# Interface mutations in an antibody Fv against a Stygiobacter DUF3052 protein

Target, a DUF3052 domain-containing protein from unclassified Stygiobacter: MQAYWNTPLPQKLGLKENSIVGLIDPPRKLKEILGELPQGVKLVKNPKKQCELFLLFTLFMGGLESNFDEMNKLLSEKGSVWILWPKKTSGIESDLNQNEVRNYGLARGFVDYKVCSFDETWSGLKFCRRKK

Starting Fv, with heavy (HC) and light (LC) chains each numbered sequentially: VH: EVQLQESGPSLVKPSQTLSLTCSVTGDSNYKLSWSWIRKFPGNKLEYMGYIDYQGKAKYHPSLKSRISITRDTSKNQHYLQLSSVTTEDTATYYCANLRMYYWGEGTLVTVSA VL: DIVLTQSPATLSVTPGDSVSLSCRASQSIGIFVHWYQQKSHESPRLLIKYSENLLSGIPSRFSGSGSGTDFTLSINSVETEDFGMYFCQQAYKFPFTFGGGTKLEIK

Predicted complex (target, then binder):
């Protein structure tokens, strides 16, 4: 496909100027993967205060459950979370796929509304809280 | 098929450092994360820690001051070091992948004067 | 740490009997329990993941159930090859922990 269809990753993720983004278990090269960030974006590992957006990386279902609980305690009422898992083609040990991540989010009272290829290694689904 | 084999000394003196190697063969193209587990006399299992596919290690809190898990991806090996051992560290030591589908055969390490 | 308590410690049975092994967690862990078998002089073998999902190649006489804090491994019609140790392990939160085991032995 032609390059002009390629939206920058921060834009795909919904990173806006001055946003604070909570990170759970991020890969070491996260900043390289994201590239240039909008002005004033802060990436916060292991946040202790409420955030409106999380990037939640996970390799297996058991880790997803505990990491989701941690995130959910700090997610704002109108906030969103990207749940990110390794693609099968990455070769990274995982028991997750899109259907399992989707079903998990739905079971937790969230609704997925965006899908993204994060990079060559990671796929993601974006969730928000289900209204009423 | 992934195969794992532990190697190292079977006898270690108190206060020394226990050092073990896990060698991985077979279908090793996957970016697996590697665990160390030990089984004490009396059949008690302890998950000691792991090293993830990026080389980041995570350790059981009770061992954190004494344990090191490292790897050499060019040799398909990962390593356990446990410092300041006592007789209470006598156990059979296993390596496994993080999800514990693949296990090594285990190696008995006795800590004795 | 999450403590897993297995009972009974020993279960003596005759081949052909049906048995249930208990694993109780110190806090709710959802379905995030795995079950392992370890026979004498062998490494542990994963039987069941996530409470009830039997691995490929494991005989259908094995089954698992439970959620929250109470989990069960069942063996319908025990065979002589089934004798050995059985461990549960929580996969919910690091550090992962194991139960104390149940020894399945011939009566």
């Amino acid at each position: 496909m032609q390059a002009y269809w390629n939206t920058p990753l921060p834009q795909k993720l919904g990173l806006k100027e001055n946003s604070i983004v909570g990170l759970i278990d991020p890969p070491r090269k996260l900043k390289e993967i994201l590239g240039e960030l909008p002005q004033g974006v802060k990436l916060v590992k292991n946040p202790k205060k409420q955030c409106e957006l999380f990037l939640l990386f996970t390799l297996f279902m058991g880790g997803l459950e505990s990491n989701f609980d941690e995130m959910n305690k700090l997610l704002s009422e109108k906030g969103s979370v990207w749940i990110l898992w390794p693609k099968k083609t990455s070769g990274i040990e995982s028991d997750l796929n899109q259907n399992e991540v989707r079903n998990y989010g739905l079971a937790r009272g969230f609704v997925d509304y965006k899908v993204c290829s994060f990079d060559e290694t990671w796929s993601g689904l974006k969730f928000c809280r289900r209204k009423k | 098929e992934v195969q794992l084999q532990e190697s190292g000394p079977s006898l270690v003196k108190p206060s020394q450092t226990l050092s073990l190697t896990c060698s991985v063969t077979g279908d090793s193209n996957y970016k697996l994360s590697w665990s160390w587990i030990r089984k004490f006399p009396g059949n008690k299992l302890e998950y000691m820690g792991y090293i993830d596919y990026q080389g980041k290690a995570k350790y059981h809190p009770s061992l954190k001051s004494r344990i090191s898990i490292t790897r050499d991806t060019s040799k398909n090996q990962h390593y356990l070091q446990l410092s300041s051992v006592t007789t209470e560290d006598t156990a059979t030591y296993y390596c496994a992948n993080l999800r514990m589908y693949y296990w090594g055969e285990g190696t008995l390490v006795t800590v004795s004067a | 740490d999450i403590v897993l308590t297995q009972s009974p410690a020993t279960l003596s049975v005759t081949p052909g009997d049906s048995v249930s092994l208990s694993c109780r967690a110190s806090q709710s862990i959802g379905i995030f329990v795995h079950w392992y078998q370890q026979k004498s002089h062998e490494s542990p073998r994963l039987l069941i993941k996530y409470s009830e999902n039997l691995l490929s190649g494991i005989p259908s006489r094995f089954s698992g159930s439970g959620s929250g804090t109470d989990f069960t491994l069942s063996i319908n019609s025990v065979e002589t090859e089934d004798f050995g140790m059985y461990f549960c392990q929580q996969a919910y939160k690091f550090p992962f922990t194991f139960g104390g085991g149940t020894k399945l032995e011939i009566k």

All structures and binding outcomes below were predicted by computation, and none was measured.

## HC CDR2 and the target loop at R28

Carrying HC Y30→S + HC Q54→M, the binder was predicted to bind more weakly than the starting design, which remained the template. HC M54 gained a backbone hydrogen bond to target R28, which the glutamine had only grazed. However, the small serine in CDR1 lost the tyrosine's packing against target G91, a possible source of the decline.

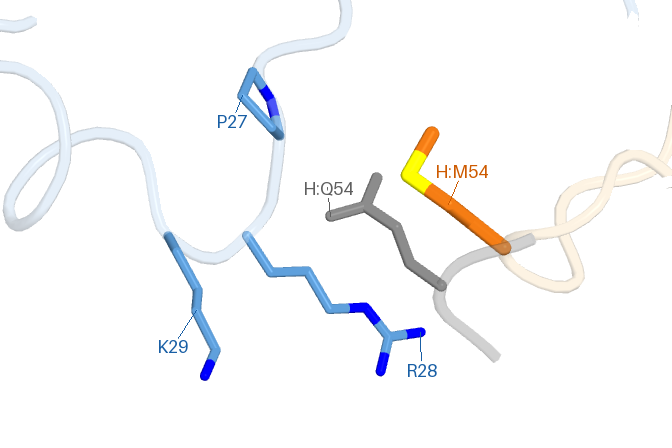
HC Q54→M near target P27, R28 and K29, with the old side chain in gray, the new one in orange and target residues in blue. Dashes in these pictures mark polar contacts in a single prediction; the discussion ignores those that don't recur across predictions.

With HC Q54→E + HC L98→H applied, predicted binding was enhanced, and this variant became the template. HC E54 packed against target P27 and R28 and hydrogen-bonded to R28, placing an acidic residue beside a basic one. In CDR3, HC H98 kept the leucine's contact with target F60 but not with E93, and LC F96 also left F60. The new contacts favored the glutamate as the explanation, although neither mutation was tested alone.

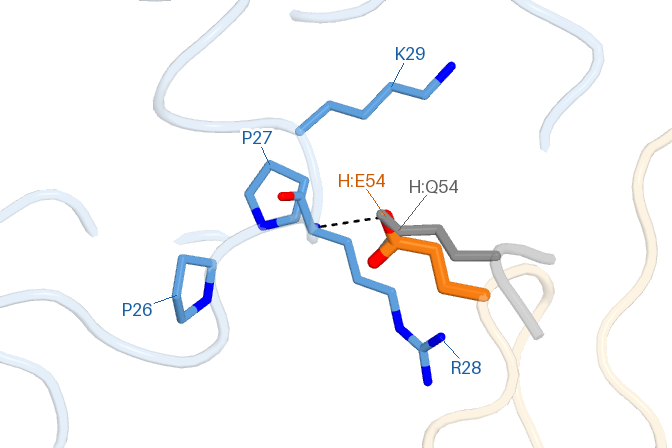
HC Q54→E beside target P26, P27, R28 and K29.

The HC E54→S + LC F32→Y variant was thought to be about as able to bind as the template, and was not adopted. The serine lost the contacts with target P27 and R28, and the tyrosine in LC CDR1 lost the packing on target M61. The pose shifted, and LC Y50 no longer hydrogen-bonded to target D95. These losses did not explain the unchanged outcome, and suggested that HC E54 was not indispensable.

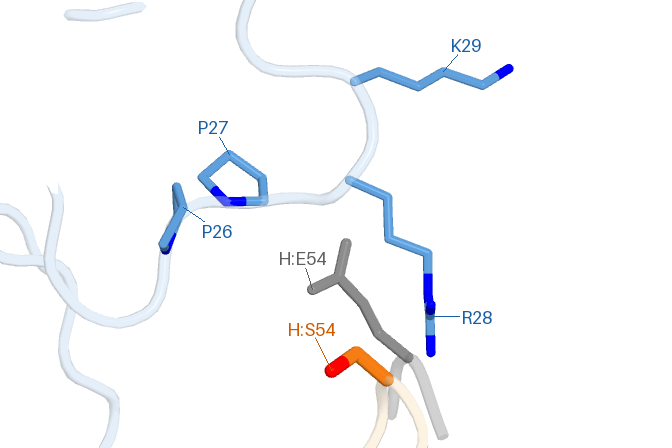
HC E54→S beside target P26, P27, R28 and K29.

## Positions around target F60, M61 and E93

Taken together, HC S33→K + LC F96→N appeared to disfavor predicted binding strongly, and the pair was discarded. In the template, HC S33 lay against target F60 with a backbone hydrogen bond to E93, while LC F96 rested on target G62. The variant could not be placed reliably on the target. A long, charged lysine may have crowded the serine's site, and asparagine offered less packing surface than phenylalanine.

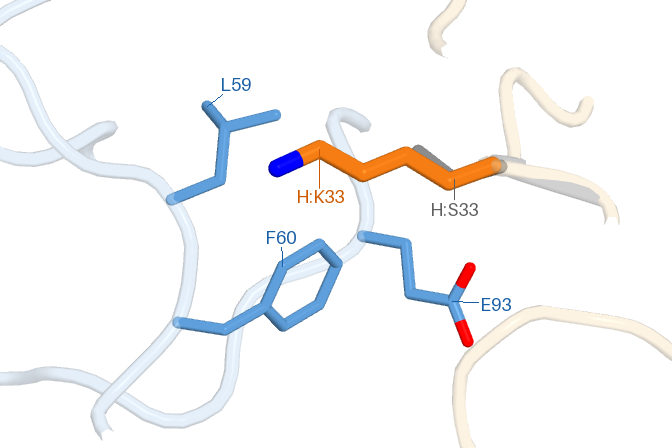
HC S33→K, superimposed on the template pose, with target L59, F60 and E93.

The binder with HC R99→N was expected to bind more avidly than the template, and replaced it. The asparagine gave up the arginine's packing on target F60 and D95 but retained the hydrogen bonds to E93 and the S94 backbone. HC N97 now packed on target E93 and LC Y92 on M61, while LC Y50 lost its hydrogen bond to D95. Despite the nearby acidic residues, a compact neutral side chain seemed to fit better, perhaps by letting its neighbors settle closer.

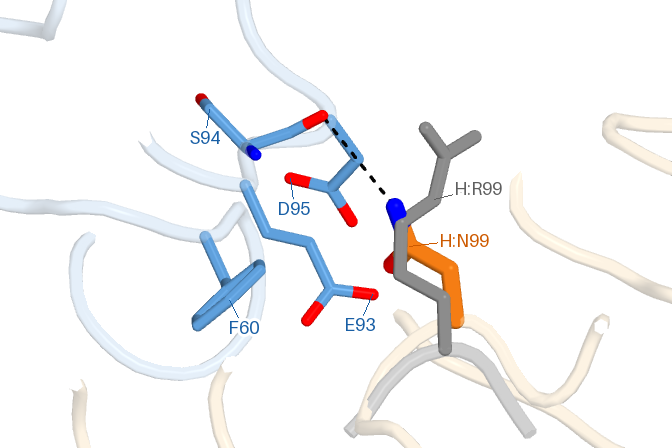
HC R99→N with target F60, E93, S94 and D95.

When HC E54→Q + LC F32→L was introduced, predicted binding went down, and the template was kept. The glutamine still contacted target R28 but no longer P27. The leucine only brushed target M61, whereas the aromatic ring had packed on both M61 and E100. A salt bridge formed between LC K49 and target D95, but the one between HC K56 and target D25 disappeared, as did contacts from LC Y92 and LC K93. Reduced packing by both chains plausibly outweighed the gains.

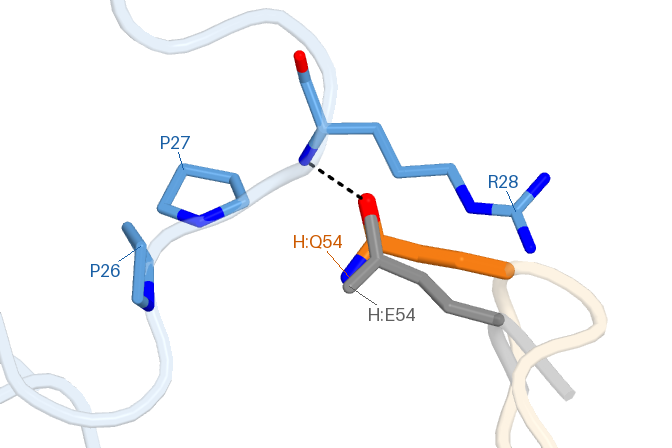
HC E54→Q beside target P26, P27 and R28.

Carrying HC N29→D, the binder matched the template in predicted binding, and the mutation was not retained. Both side chains made only marginal contact with target G91, so the added charge probably had little to act on at this edge of CDR1.

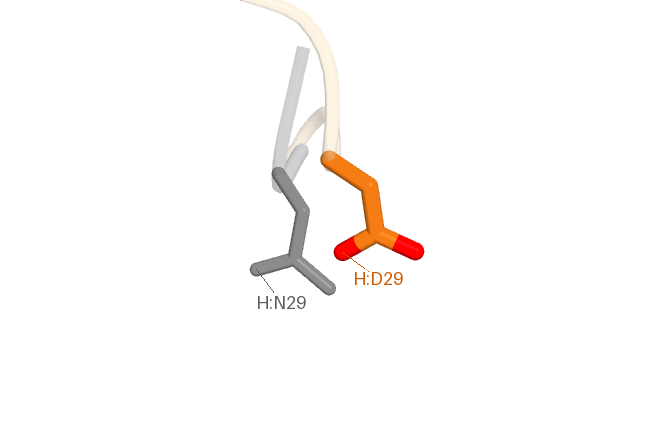
HC N29→D, with no target residue near enough to be drawn.

With HC N97→Y + HC H98→V applied, modelled binding was greatly reduced, and the template stood. The valine still packed on target F60, but the tyrosine lost both the asparagine's hydrogen bond and its packing with target E93. The HC N99 bond to target S94 and the HC K56 salt bridge to D25 were also lost. A bulky ring in place of a small amide may have disrupted the polar network around E93.

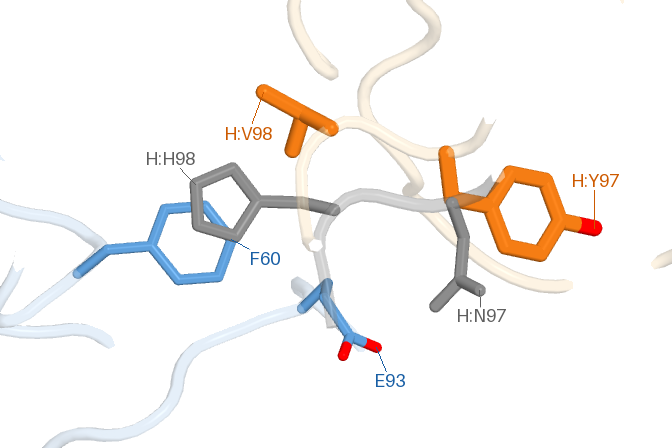
HC N97→Y + HC H98→V with target F60 and E93.

The HC S33→H variant was thought to be less able to bind, and was set aside. Histidine preserved the contacts with target F60 and E93 and also reached L59. Some packing was gained elsewhere, but HC N99 lost its bond to target S94, HC K56 its salt bridge to D25, and LC Y92 its contact with M61. This single mutation suggested that extra bulk here displaced useful contacts across the interface.

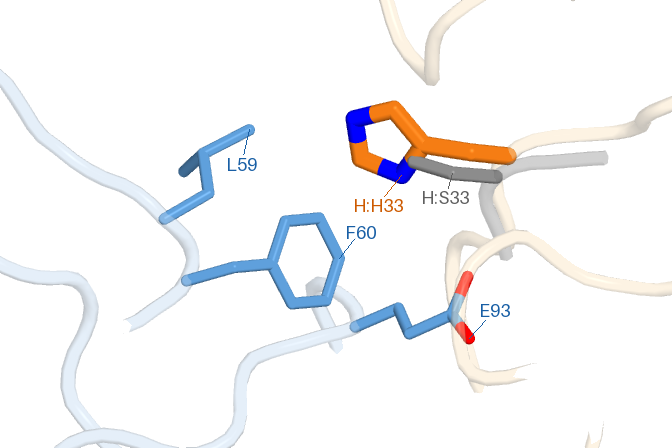
HC S33→H with target L59, F60 and E93.

As a pair, HC Y50→I + HC D52→H appeared highly unfavorable to predicted binding, and neither was kept. These CDR2 positions faced a hydrophobic patch, where HC Y50 had grazed target F60 and HC D52 had packed on L59. The isoleucine made no stable contact, and the histidine scarcely reached L59. Although some packing appeared elsewhere, HC N99 again lost target S94, and LC Y50 and LC Y92 lost D95 and M61, respectively. The binder may have seated less well as a whole.

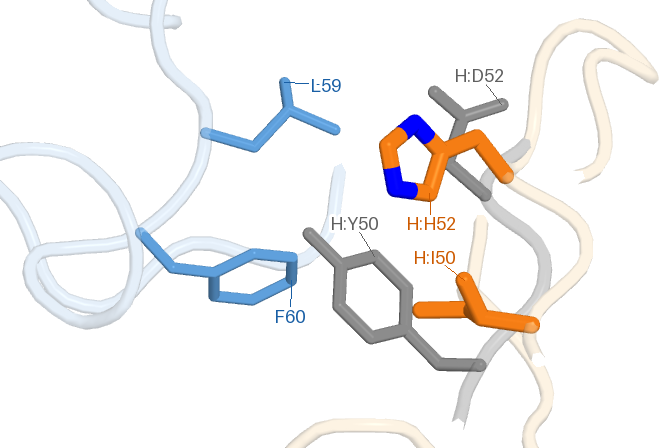
HC Y50→I + HC D52→H with target L59 and F60.

## LC CDR3 and the surrounding loops

The binder with HC G55→E + LC A91→G was expected to bind more avidly, and became the template. Before and after, HC position 55 only skimmed target R28, and LC position 91 only skimmed M61, G62 and D95. The gains lay nearby: HC K56 hydrogen-bonded to the target D25 backbone, LC F32 packed on D95, and LC Y92 reached Y104. Added negative charge near R28 or greater freedom in LC CDR3 could have contributed, but direct contacts did not settle this.

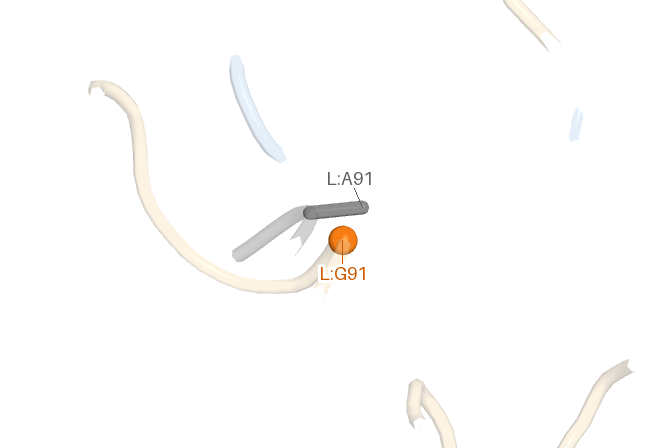
LC A91→G, with no target residue near enough to be drawn.

When HC Y30→W + HC S33→K was introduced, predicted binding fell sharply, and the template was retained. No dependable pose emerged, leaving uncertain the former contacts of HC Y30 with target G91 and of HC S33 with F60 and E93. The tryptophan's effect could not be separated, but the result again fitted a preference for a small residue at HC position 33.

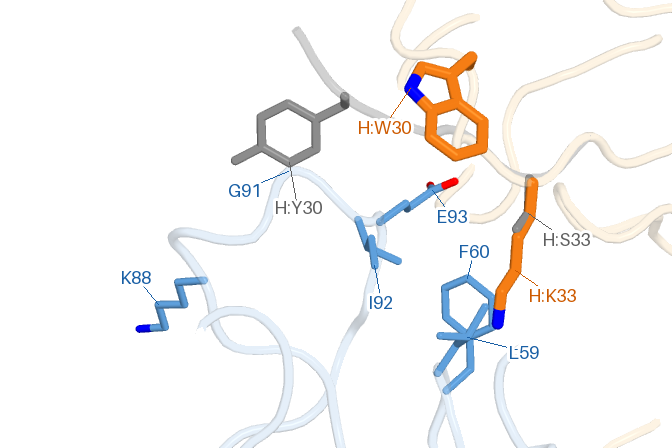
HC Y30→W + HC S33→K, superimposed on the template pose, with target L59, F60, K88, G91, I92 and E93.

Carrying LC Y50→S + LC K93→S, the binder formed a stronger predicted interaction, and both mutations entered the template. LC S93 kept the lysine's packing on target E65 and added a hydrogen bond to it. In CDR2, LC S50 relinquished the tyrosine's contact with target D95, and HC K56 lost its bond to the D25 backbone. A short hydroxyl side chain may have suited E65 better than a flexible lysine, despite the lysine's complementary charge.

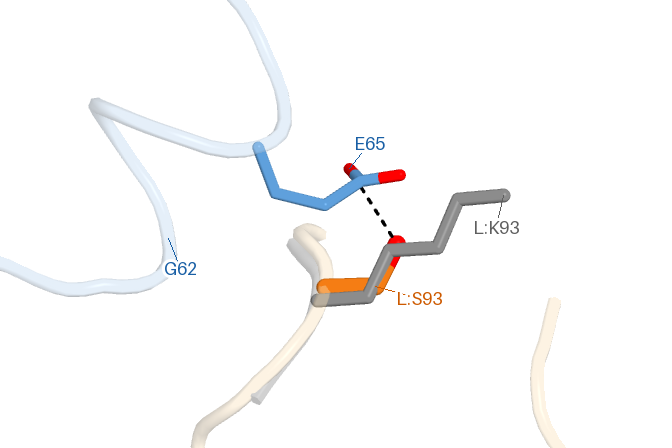
LC K93→S with target G62 and E65.

With HC H98→Y + HC Y101→K applied, predicted binding was reduced, and the pair was dropped. The tyrosine packed on target F60 as the histidine had, and HC position 101 had no stable target contact in either form. The contacts did not account for the decline.

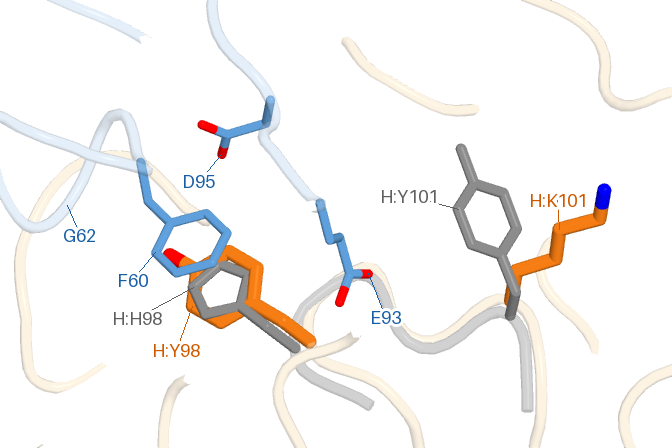
HC H98→Y + HC Y101→K with target F60, G62, E93 and D95.

The HC H98→Y + LC S50→Y variant was thought to be less able to bind, leaving the template unchanged. HC Y98 again packed on target F60, and the restored LC Y50 regained its contact with D95. The mutation shared with the previous step hinted that tyrosine suited HC position 98 less well than histidine, although it was never tested alone.

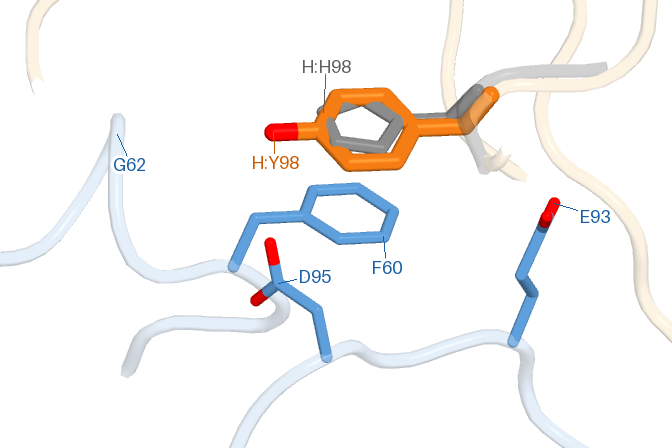
HC H98→Y with target F60, G62, E93 and D95.

Taken together, LC Y92→V + LC S93→G appeared to disfavor predicted binding, and neither was carried forward. The tyrosine had spanned target M61, E65 and Y104, whereas the valine reached only M61. Glycine, lacking a side chain, lost the hydrogen bond and packing with E65. LC I31 also left target E100, and a recovered bond between HC K56 and the target D25 backbone apparently did not compensate.

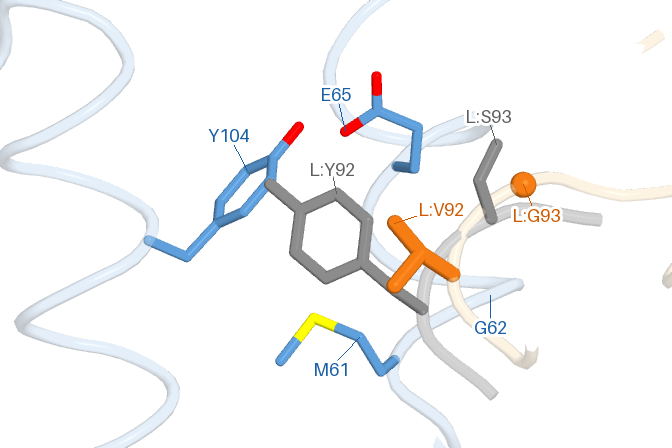
LC Y92→V + LC S93→G with target M61, G62, E65 and Y104.

## The interface as a whole

The best design combined HC Q54→E + G55→E + L98→H + R99→N with LC Y50→S + A91→G + K93→S. It was predicted to bind far better than the starting Fv, with a confidently modelled interface.

Final sequence: VH: EVQLQESGPSLVKPSQTLSLTCSVTGDSNYKLSWSWIRKFPGNKLEYMGYIDYEEKAKYHPSLKSRISITRDTSKNQHYLQLSSVTTEDTATYYCANHNMYYWGEGTLVTVSA VL: DIVLTQSPATLSVTPGDSVSLSCRASQSIGIFVHWYQQKSHESPRLLIKSSENLLSGIPSRFSGSGSGTDFTLSINSVETEDFGMYFCQQGYSFPFTFGGGTKLEIK

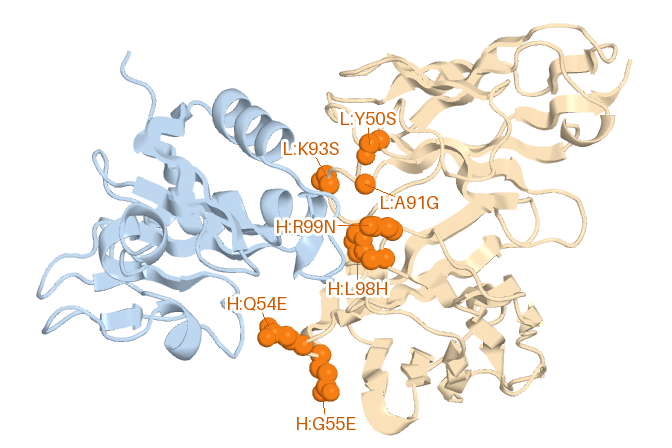
The final complex, with the target in pale blue, the binder in pale orange and side chains that differ from the start as orange spheres.

The predictions favored compact polar residues around target E93 and S94, namely HC S33, N97 and N99, supported by backbone hydrogen bonds from HC K31 and the packing of HC Y30 on target G91. Target L59 and F60 were covered by HC Y50, D52, Y53 and H98. At target D25–R28, the favored design had an acidic HC E54 and a basic HC K56, although the glutamate appeared replaceable in a shifted pose. The helical surface at target M61, G62, E65, E100 and Y104 was served by aromatic LC F32, Y92 and F96 and the small hydrogen-bonding LC S93.

The predictions argued against enlarging HC S33 and, from paired mutations only, against tyrosine at HC positions 97 and 98, replacing HC Y50 and D52, or trimming LC Y92 and S93. They also gave little support to charge matching alone, since positions facing target E93 and E65 carried short neutral side chains in the favored design.